User: The target is a peptidase A2 domain-containing protein, and the binder is a 90-residue minibinder. Where do they meet?

Target sequence: MGHVWVKVRIGDPEMRKIIEVDALVDTGATLTVIPQDLARELGLTVTGKSTVMSAGGLLELERTRVWVELEGRGEVIPALISGIIDKVLIGVTTLEVLGLQVDPVTGKLREWTILLY

Starting binder: QKGLRVANPEKAFLKRLTRELMDIADSTPLSRRDRREAQRGLRMLLKARLAILDDGDLSAYRALKGSPGGIRAIERLIRRLRRKRARAAQ

In silico complex, binder last:
């Protein structure tokens, strides 16, 4: 009822390895967040660290680049790695880059009226 | 752990502008010219936002800030589309 689950293909930026998983859309998150185990499985390279605001205050997470494909649309995007989640969380910037949004009536993804591609 | 926000004032400004443009474009009938102009603005804004989020790179933001075809042009488009919507609502 309040959760939006989507199938996503996730891989390294060179697409040497890609897997399909169910992911939770999190419109309160700026960036997509990848479980640490999945980041290791895909061989993702840490490109830096980002300070983020959580409900419990500020924290610092490792940042990477990841291939993300939703609804047949894919891009390499920055993402965070977290050791305390077990599902991919799709952030709002990822949706915007792919020209997608959550339809507030249906709770499903839809295209923006203005298509960016 | 949900709702993680990246704090950066330049990114926050660009995100607000992106939302404003998307919202007004989504709620206003657009000519083909206005649609192309909105698409260009959105692409520029998203590119600058991603550069900041990816590696803290402000160069695209600074170019948009300093260019008459950048942030100023996007703000003018938003104001023009808001006037169109206001007239259509009367």
């Amino acid at each position: 009822m309040g959760h939006v689950w989507v199938k996503v293909r996730i891989g390294d930026p060179e697409m040497r390895k890609i897997i399909e998983v169910d992911a939770l859309v999190d419109t309160g998150a700026t960036l997509t967040v990848i479980p640490q185990d999945l980041a290791r499985e895909l061989g993702l390279t840490v490109t830096g660290k980002s300070t983020v605001m959580s409900a419990g205050g500020l924290l610092e997470l490792e940042r990477t680049r990841v291939w993300v494909e939703l609804e047949g649309r894919g891009e390499v995007i920055p993402a965070l790695i977290s050791g305390i989640i077990d599902k991919v969380l799709i952030g709002v910037t990822t949706l915007e880059v792919l020209g997608l949004q959550v339809d507030p009536v249906t709770g499903k993804l839809r295209e923006w009226t203005i298509l960016l591609y | 752990q949900k709702g993680l926000r990246v704090a950066n004032p330049e990114k926050a400004f660009l995100k607000r502008l992106t939302r404003e443009l998307m919202d007004i474009a989504d709620s206003t009938p657009l000519s083909r010219r206005d649609r192309r102009e909105a698409q260009r603005g959105l692409r520029m804004l998203l590119k600058a936002r991603l550069a900041i989020l990816d590696d803290g790179d402000l160069s695209a933001y600074r170019a948009l800030k300093g260019s008459p075809g950048g942030i100023r042009a996007i703000e003018r488009l938003i104001r023009r589309l808001r006037r169109k919507r206001a007239r259509a609502a009367q």

Model: The binder's N-terminal loop runs along the target's D26 to L31 loop and the strand carrying V52 and M53. Its two helices cover a surface that includes target R63, R65 and P78, the helix bearing E96, and the tail around W112 and I114. All structures and binding effects here are computed from a model's assessment of the interface, not measured. Each variant is compared with the incumbent, the best design so far.

User: What does G3L do in the binder's N-terminal loop?

Model: It ranks far worse than the start. The backbone of G3 hydrogen-bonds to target D26, whereas leucine only grazes target T51. The binder shifts, taking its Q1 off target I84 and its K2 off target L24 and D26. A bulky hydrophobic side chain may not fit the loop's original path.

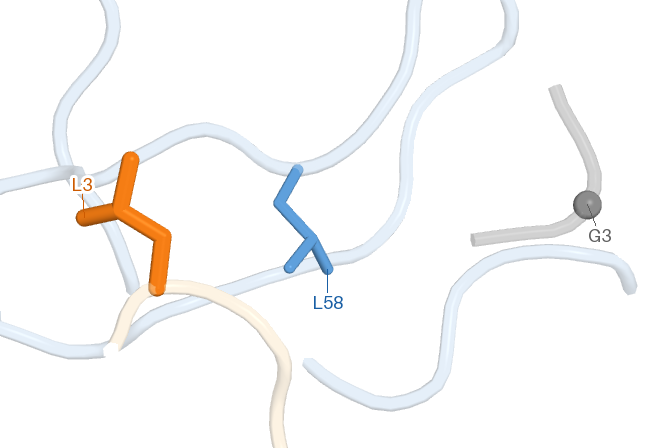
G3L near target L58, with the old binder laid onto the new pose, the old side chain gray, the new one orange and target residues blue. Dashes in these pictures mark polar contacts in a single prediction; some don't hold up in repeat predictions, and the text doesn't count them.

User: And D54E, in helix 2?

Model: This mutation is expected to hurt badly. Glutamate keeps the salt bridge to target R65 and the backbone hydrogen bond to target R63, but gives up packing on target P78. Binder K2 and G3 also lose their contacts. Since the charge is unchanged, the extra length is the likely problem.

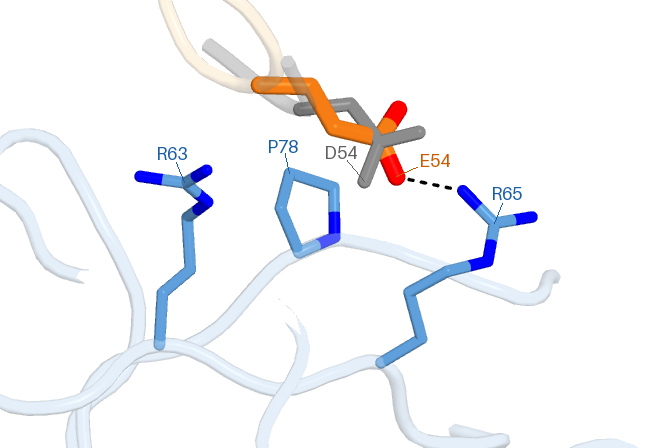
D54E beside target R63, R65 and P78.

User: What about D26N, in the binder's helix 1?

Model: It ranks far worse, so the start remains the incumbent. The aspartate only brushes target Q101 and T113, and the variant cannot be placed reliably on the target. Such faint contacts do not explain so large a drop.

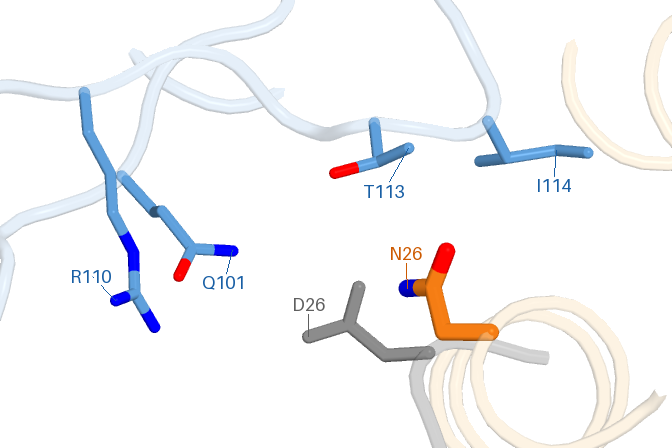
Binder D26N with target Q101, R110, T113 and I114.

User: How do Q1L, K15H and D26Q fare together?

Model: They rank far better, and all three are carried forward. Binder L1 rests on target I84 as glutamine did, plausibly a better hydrophobic match. In helix 1, H15 lightly touches target E96 as well as V92, and Q26 skims target Q101, R110 and W112. Elsewhere, binder A7, K11 and L50 gain packing against target T51, T30 and T93, respectively. No single mutation can be given the credit.

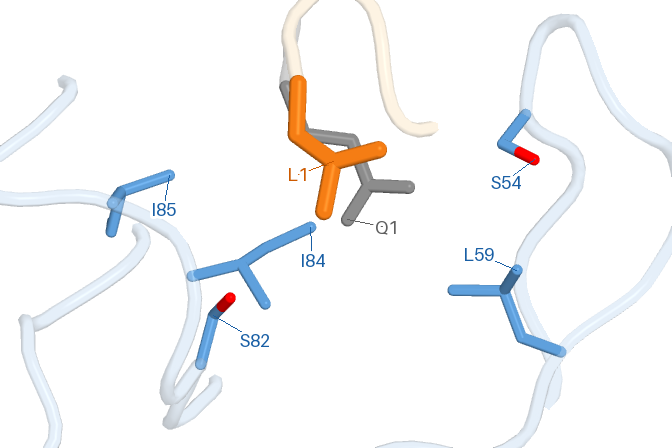
Q1L among target S54, L59, S82, I84 and I85.

User: On that background, what comes of L1I, Q39Y and D54I?

Model: The combination ranks far worse. In the incumbent, L1 lies against target I84, Q39 in helix 2 engages target I114 and Y117, and D54 pairs with target R65. The variant has no dependable modelled arrangement to compare with these. Removing the acid beside an arginine is a plausible cost, but the other mutations may contribute.

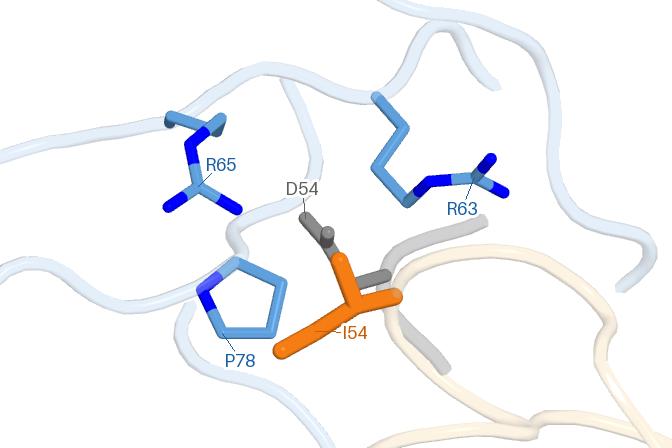
D54I with target R63, R65 and P78.

User: What happens with T18F in helix 1?

Model: It is expected to help, and it joins the incumbent. Threonine has no consistent target contact, while phenylalanine reaches target E96 and W112, suggesting that the ring fills unused space. Binder H15 gains a hydrogen bond to target E96, and Q26 gains one to the backbone of target T113. Some helix 2 contacts, from R43, L46 and L50, are lost in exchange.

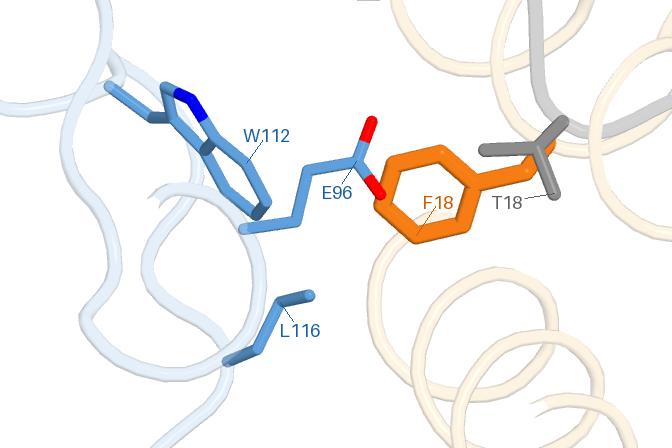
T18F beside target E96, W112 and L116.

User: How about L4K, Q39V and L53Y?

Model: This variant ranks far worse. Binder L4 shares a backbone hydrogen bond with target T30 and nestles against V52 and S54; lysine holds none of these. The binder moves, and its L1, G3 and R5 lose contacts too. V39 still meets target I114, while Y53 keeps target T30 and L31 but leaves T93. A charge at the hydrophobic position 4 may dislodge the loop, though that mutation is not isolated.

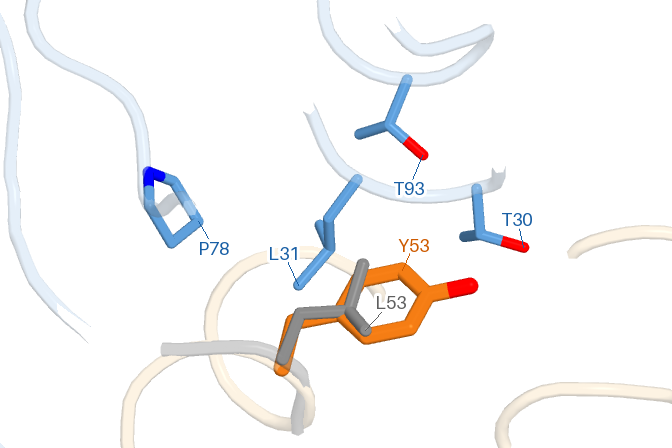
L53Y among target T30, L31, P78 and T93.

User: What does the charge reversal K11E do in helix 1?

Model: It ranks better and is kept. Lysine hydrogen-bonds to target T30 and packs against it, whereas glutamate hardly reaches it. Binder R49 gains a hydrogen bond to target T93, and M22 loses touch with target I114. The local contacts do not explain the gain, although an acid might ease repulsion within this very basic binder.

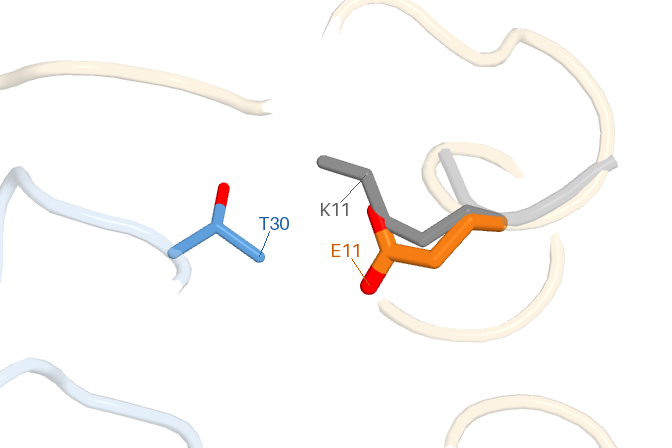
K11E next to target T30.

User: Back in the N-terminal loop, what about A7F?

Model: The ranking is about level, so alanine stays. Both residues lie against target T51 and make a backbone hydrogen bond with it. The ring also reaches target M53 and L58, but that extra contact brings no predicted benefit.

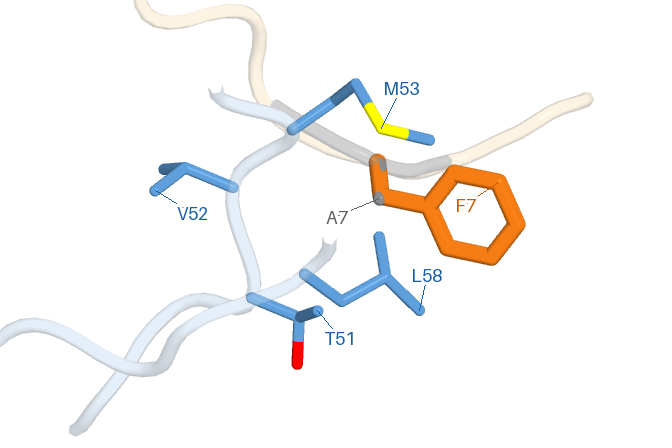
A7F with target T51, V52, M53 and L58.

User: And A7H?

Model: It too is expected to make little difference. Histidine preserves alanine's interactions with target T51 and adds packing on V52 and L58. Together with A7F, this suggests that position 7 works mainly through its backbone.

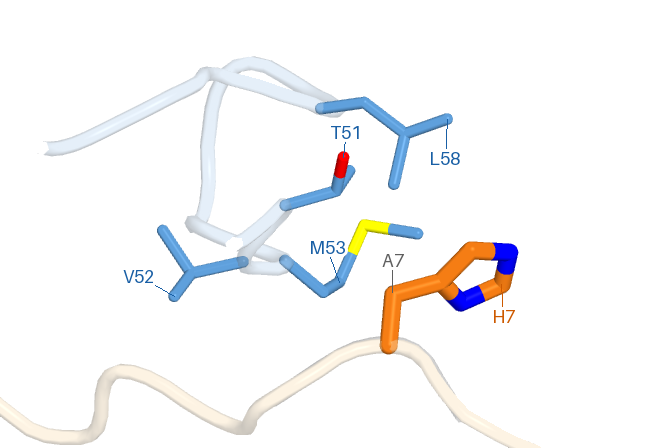
A7H with target T51, V52, M53 and L58.

User: What does V6N do, one residue earlier?

Model: It ranks about the same and is not adopted. Asparagine loses valine's packing on target L31 but stays against T30 and retains the backbone hydrogen bond to it. Hydrophobic contact from this position appears dispensable.

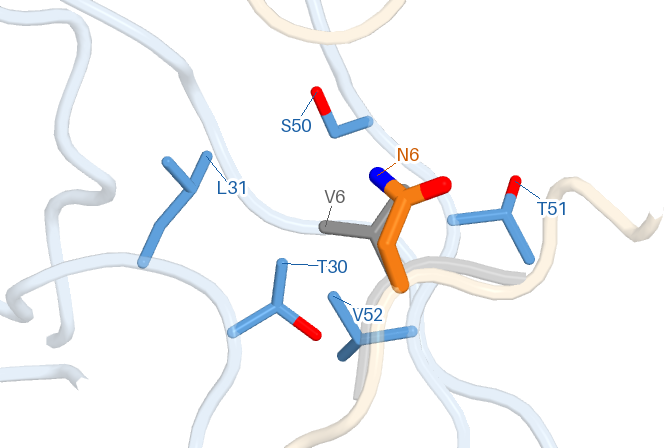
V6N among target T30, L31, S50, T51 and V52.

User: How do R5I, V6I and R43K compare with the incumbent?

Model: They come out roughly even, leaving it in place. Binder I5 drops arginine's contact with target G28 but keeps the backbone pairing with M53. I6 adds target L80 to valine's contacts. In helix 2, K43 reproduces arginine's packing and hydrogen bond at target L116. The preserved hydrogen bonds may be why so little changes.

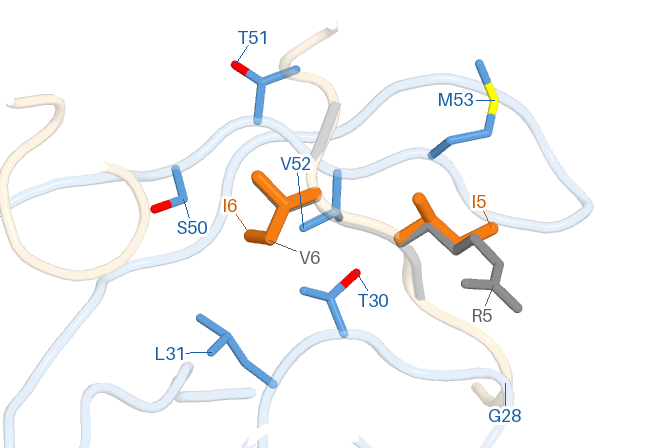
V6I and R5I near target G28, T30, L31, V52 and M53.

User: What if that helix 2 position becomes acidic, with R43E?

Model: No real change in binding is predicted, and arginine stays. Glutamate loses both the packing and the hydrogen bond at target L116, while binder M22 regains target I114. Either the arginine contributes little or the regained contact offsets its loss.

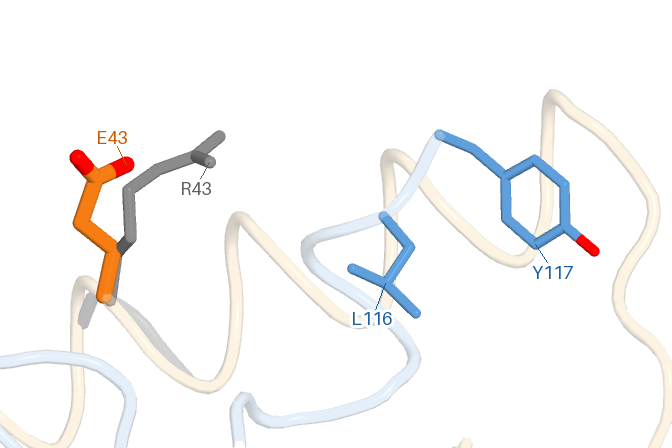
R43E beside target L116 and Y117.

User: And A25R, in helix 1?

Model: It ranks alongside the incumbent and is not carried forward. Alanine's packing on target I114 gives way to a hydrogen bond from arginine to target T113, while binder Q26 loses its own bonds to T113. Binder F18 and L42 also rearrange their contacts along the target's tail. This looks like an even trade.

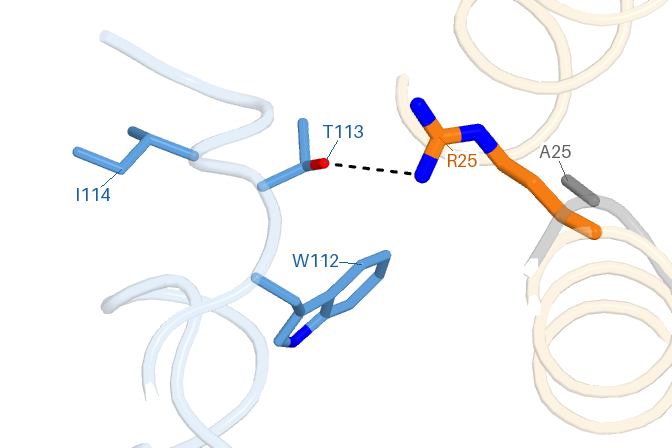
A25R with target W112, T113 and I114.

User: What is the effect of R5H, H15R and L53N?

Model: Together they are expected to hurt greatly. H5 keeps the backbone bond to target M53, but R15 loses histidine's hydrogen bond and packing at target E96. In helix 2, N53 contacts target L31 and P78, where leucine covered T30, L31 and T93. Binder K2 also loses its packing. Since position 5 accepts other residues, positions 15 and 53 are the likelier causes, though they cannot be separated.

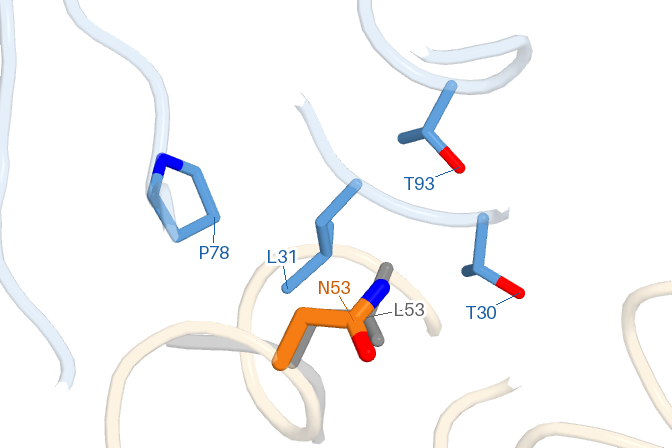
L53N among target T30, L31, P78 and T93.

User: What about G3N, R5V and A7L, all in the loop?

Model: The ranking hardly moves, and the incumbent stands. The backbone hydrogen bonds to target D26, M53 and T51 all survive. N3 picks up the target G28 contact that position 5 gives up, and L7 lies against target V52, M53 and L58. Glycine is therefore not essential at position 3, at least in this setting: asparagine keeps the bond that leucine lost.

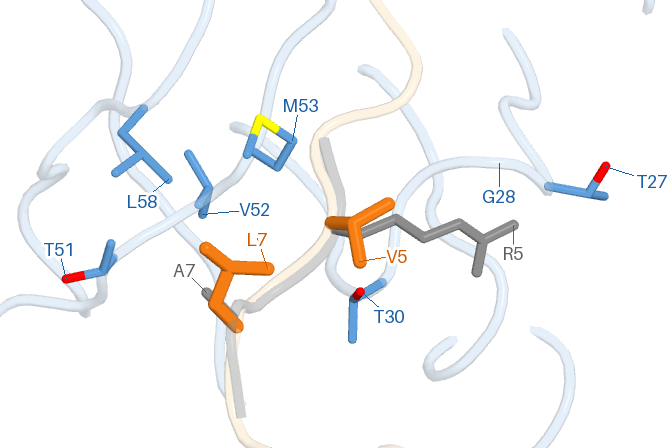
R5V and A7L near target G28, T51, V52, M53 and L58.

User: How does the variant with L4N, H15Y and D55W do?

Model: It ranks far worse. N4 retains the backbone bond to target T30 and contact with V52, but swaps S54 for A29. Y15 leaves target E96 for V92, and W55, in the loop after helix 2, only skirts target R63 and R65. A polar residue at position 4 and the lost bond to E96 are both plausible causes.

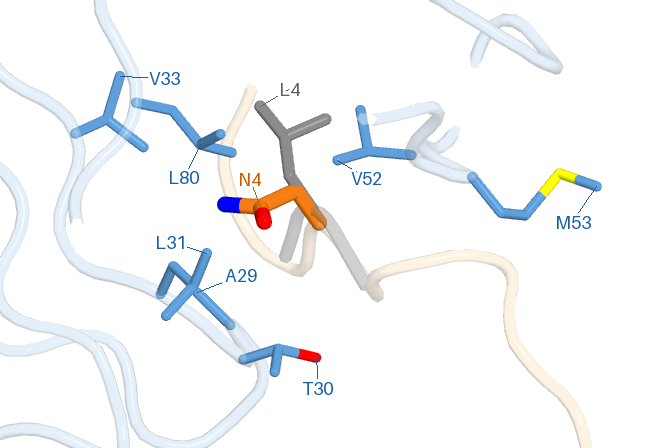
L4N among target A29, T30, L31, V33, V52, M53 and L80.

User: And L4Q, V6Y and D54G?

Model: These are expected to hurt. Q4 keeps the backbone bond to target T30 and, like asparagine, sits against A29 and V52. Y6 adds target S50 to valine's contacts. G54 keeps its backbone bond to target R63 but has no side chain for R65 or P78. The decline fits the other variants at positions 4 and 54, without singling out either.

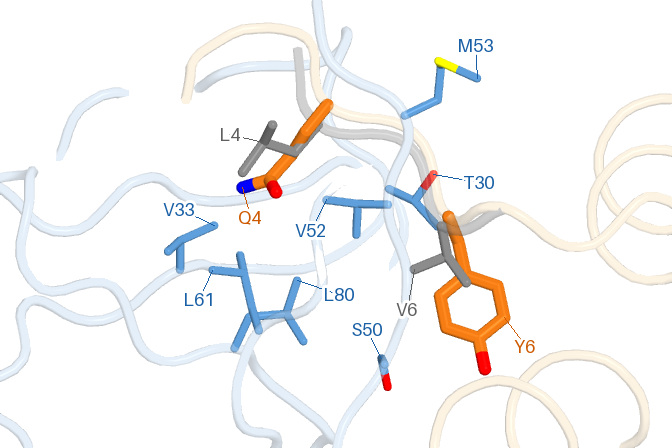
L4Q and V6Y near target T30, V33, S50, V52 and M53.

User: Which design ranks best overall?

Model: It is the incumbent carrying Q1L, K11E, K15H, T18F and D26Q. It ranks far better than the start, and its interface is predicted with confidence.

Final binder: LKGLRVANPEEAFLHRLFRELMDIAQSTPLSRRDRREAQRGLRMLLKARLAILDDGDLSAYRALKGSPGGIRAIERLIRRLRRKRARAAQ

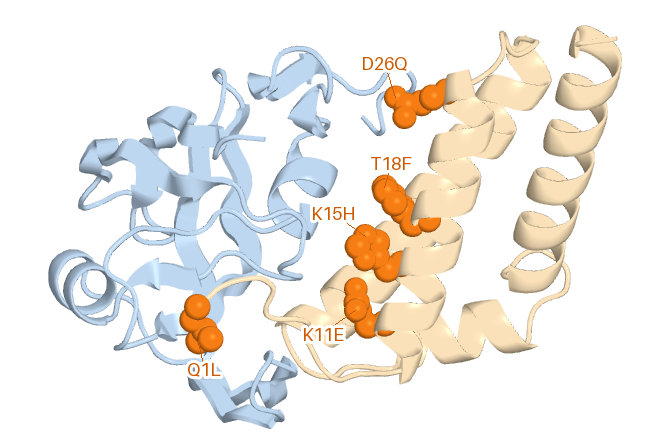
The whole final complex, with the target pale blue, the binder pale orange and side chains that differ from the start as orange spheres.

User: What does this target want from a binder?

Model: The predictions favor an extended loop whose backbone, from positions 3 to 7, hydrogen-bonds to target D26, T30, T51 and M53. Side chains at positions 5, 6 and 7 can vary, and enlarging them brings no clear gain. Position 3 suits glycine and can accept asparagine. Leucine appears preferable at position 4, against target V52 and S54, and at position 53, against target T30, L31 and T93, although the evidence for both comes from combined mutations.

On helix 1, the predictions favor phenylalanine at position 18, between target E96 and the tail, and glutamate over lysine at 11. They also favor, as a set, leucine at 1 on target I84, histidine at 15 by target E96, and glutamine at 26 by target Q101 and T113. On helix 2, binder R49 pairs with target E96, and position 54 does best with aspartate, a short acid that meets both target R65 and P78. Positions 25 and 43 tolerate the substitutions tried.

The clearest things to avoid are leucine at 3, asparagine at 26 and glutamate at 54. Polar residues at 4, replacements for leucine at 53, and mutations that pull position 15 away from target E96 also look unfavorable.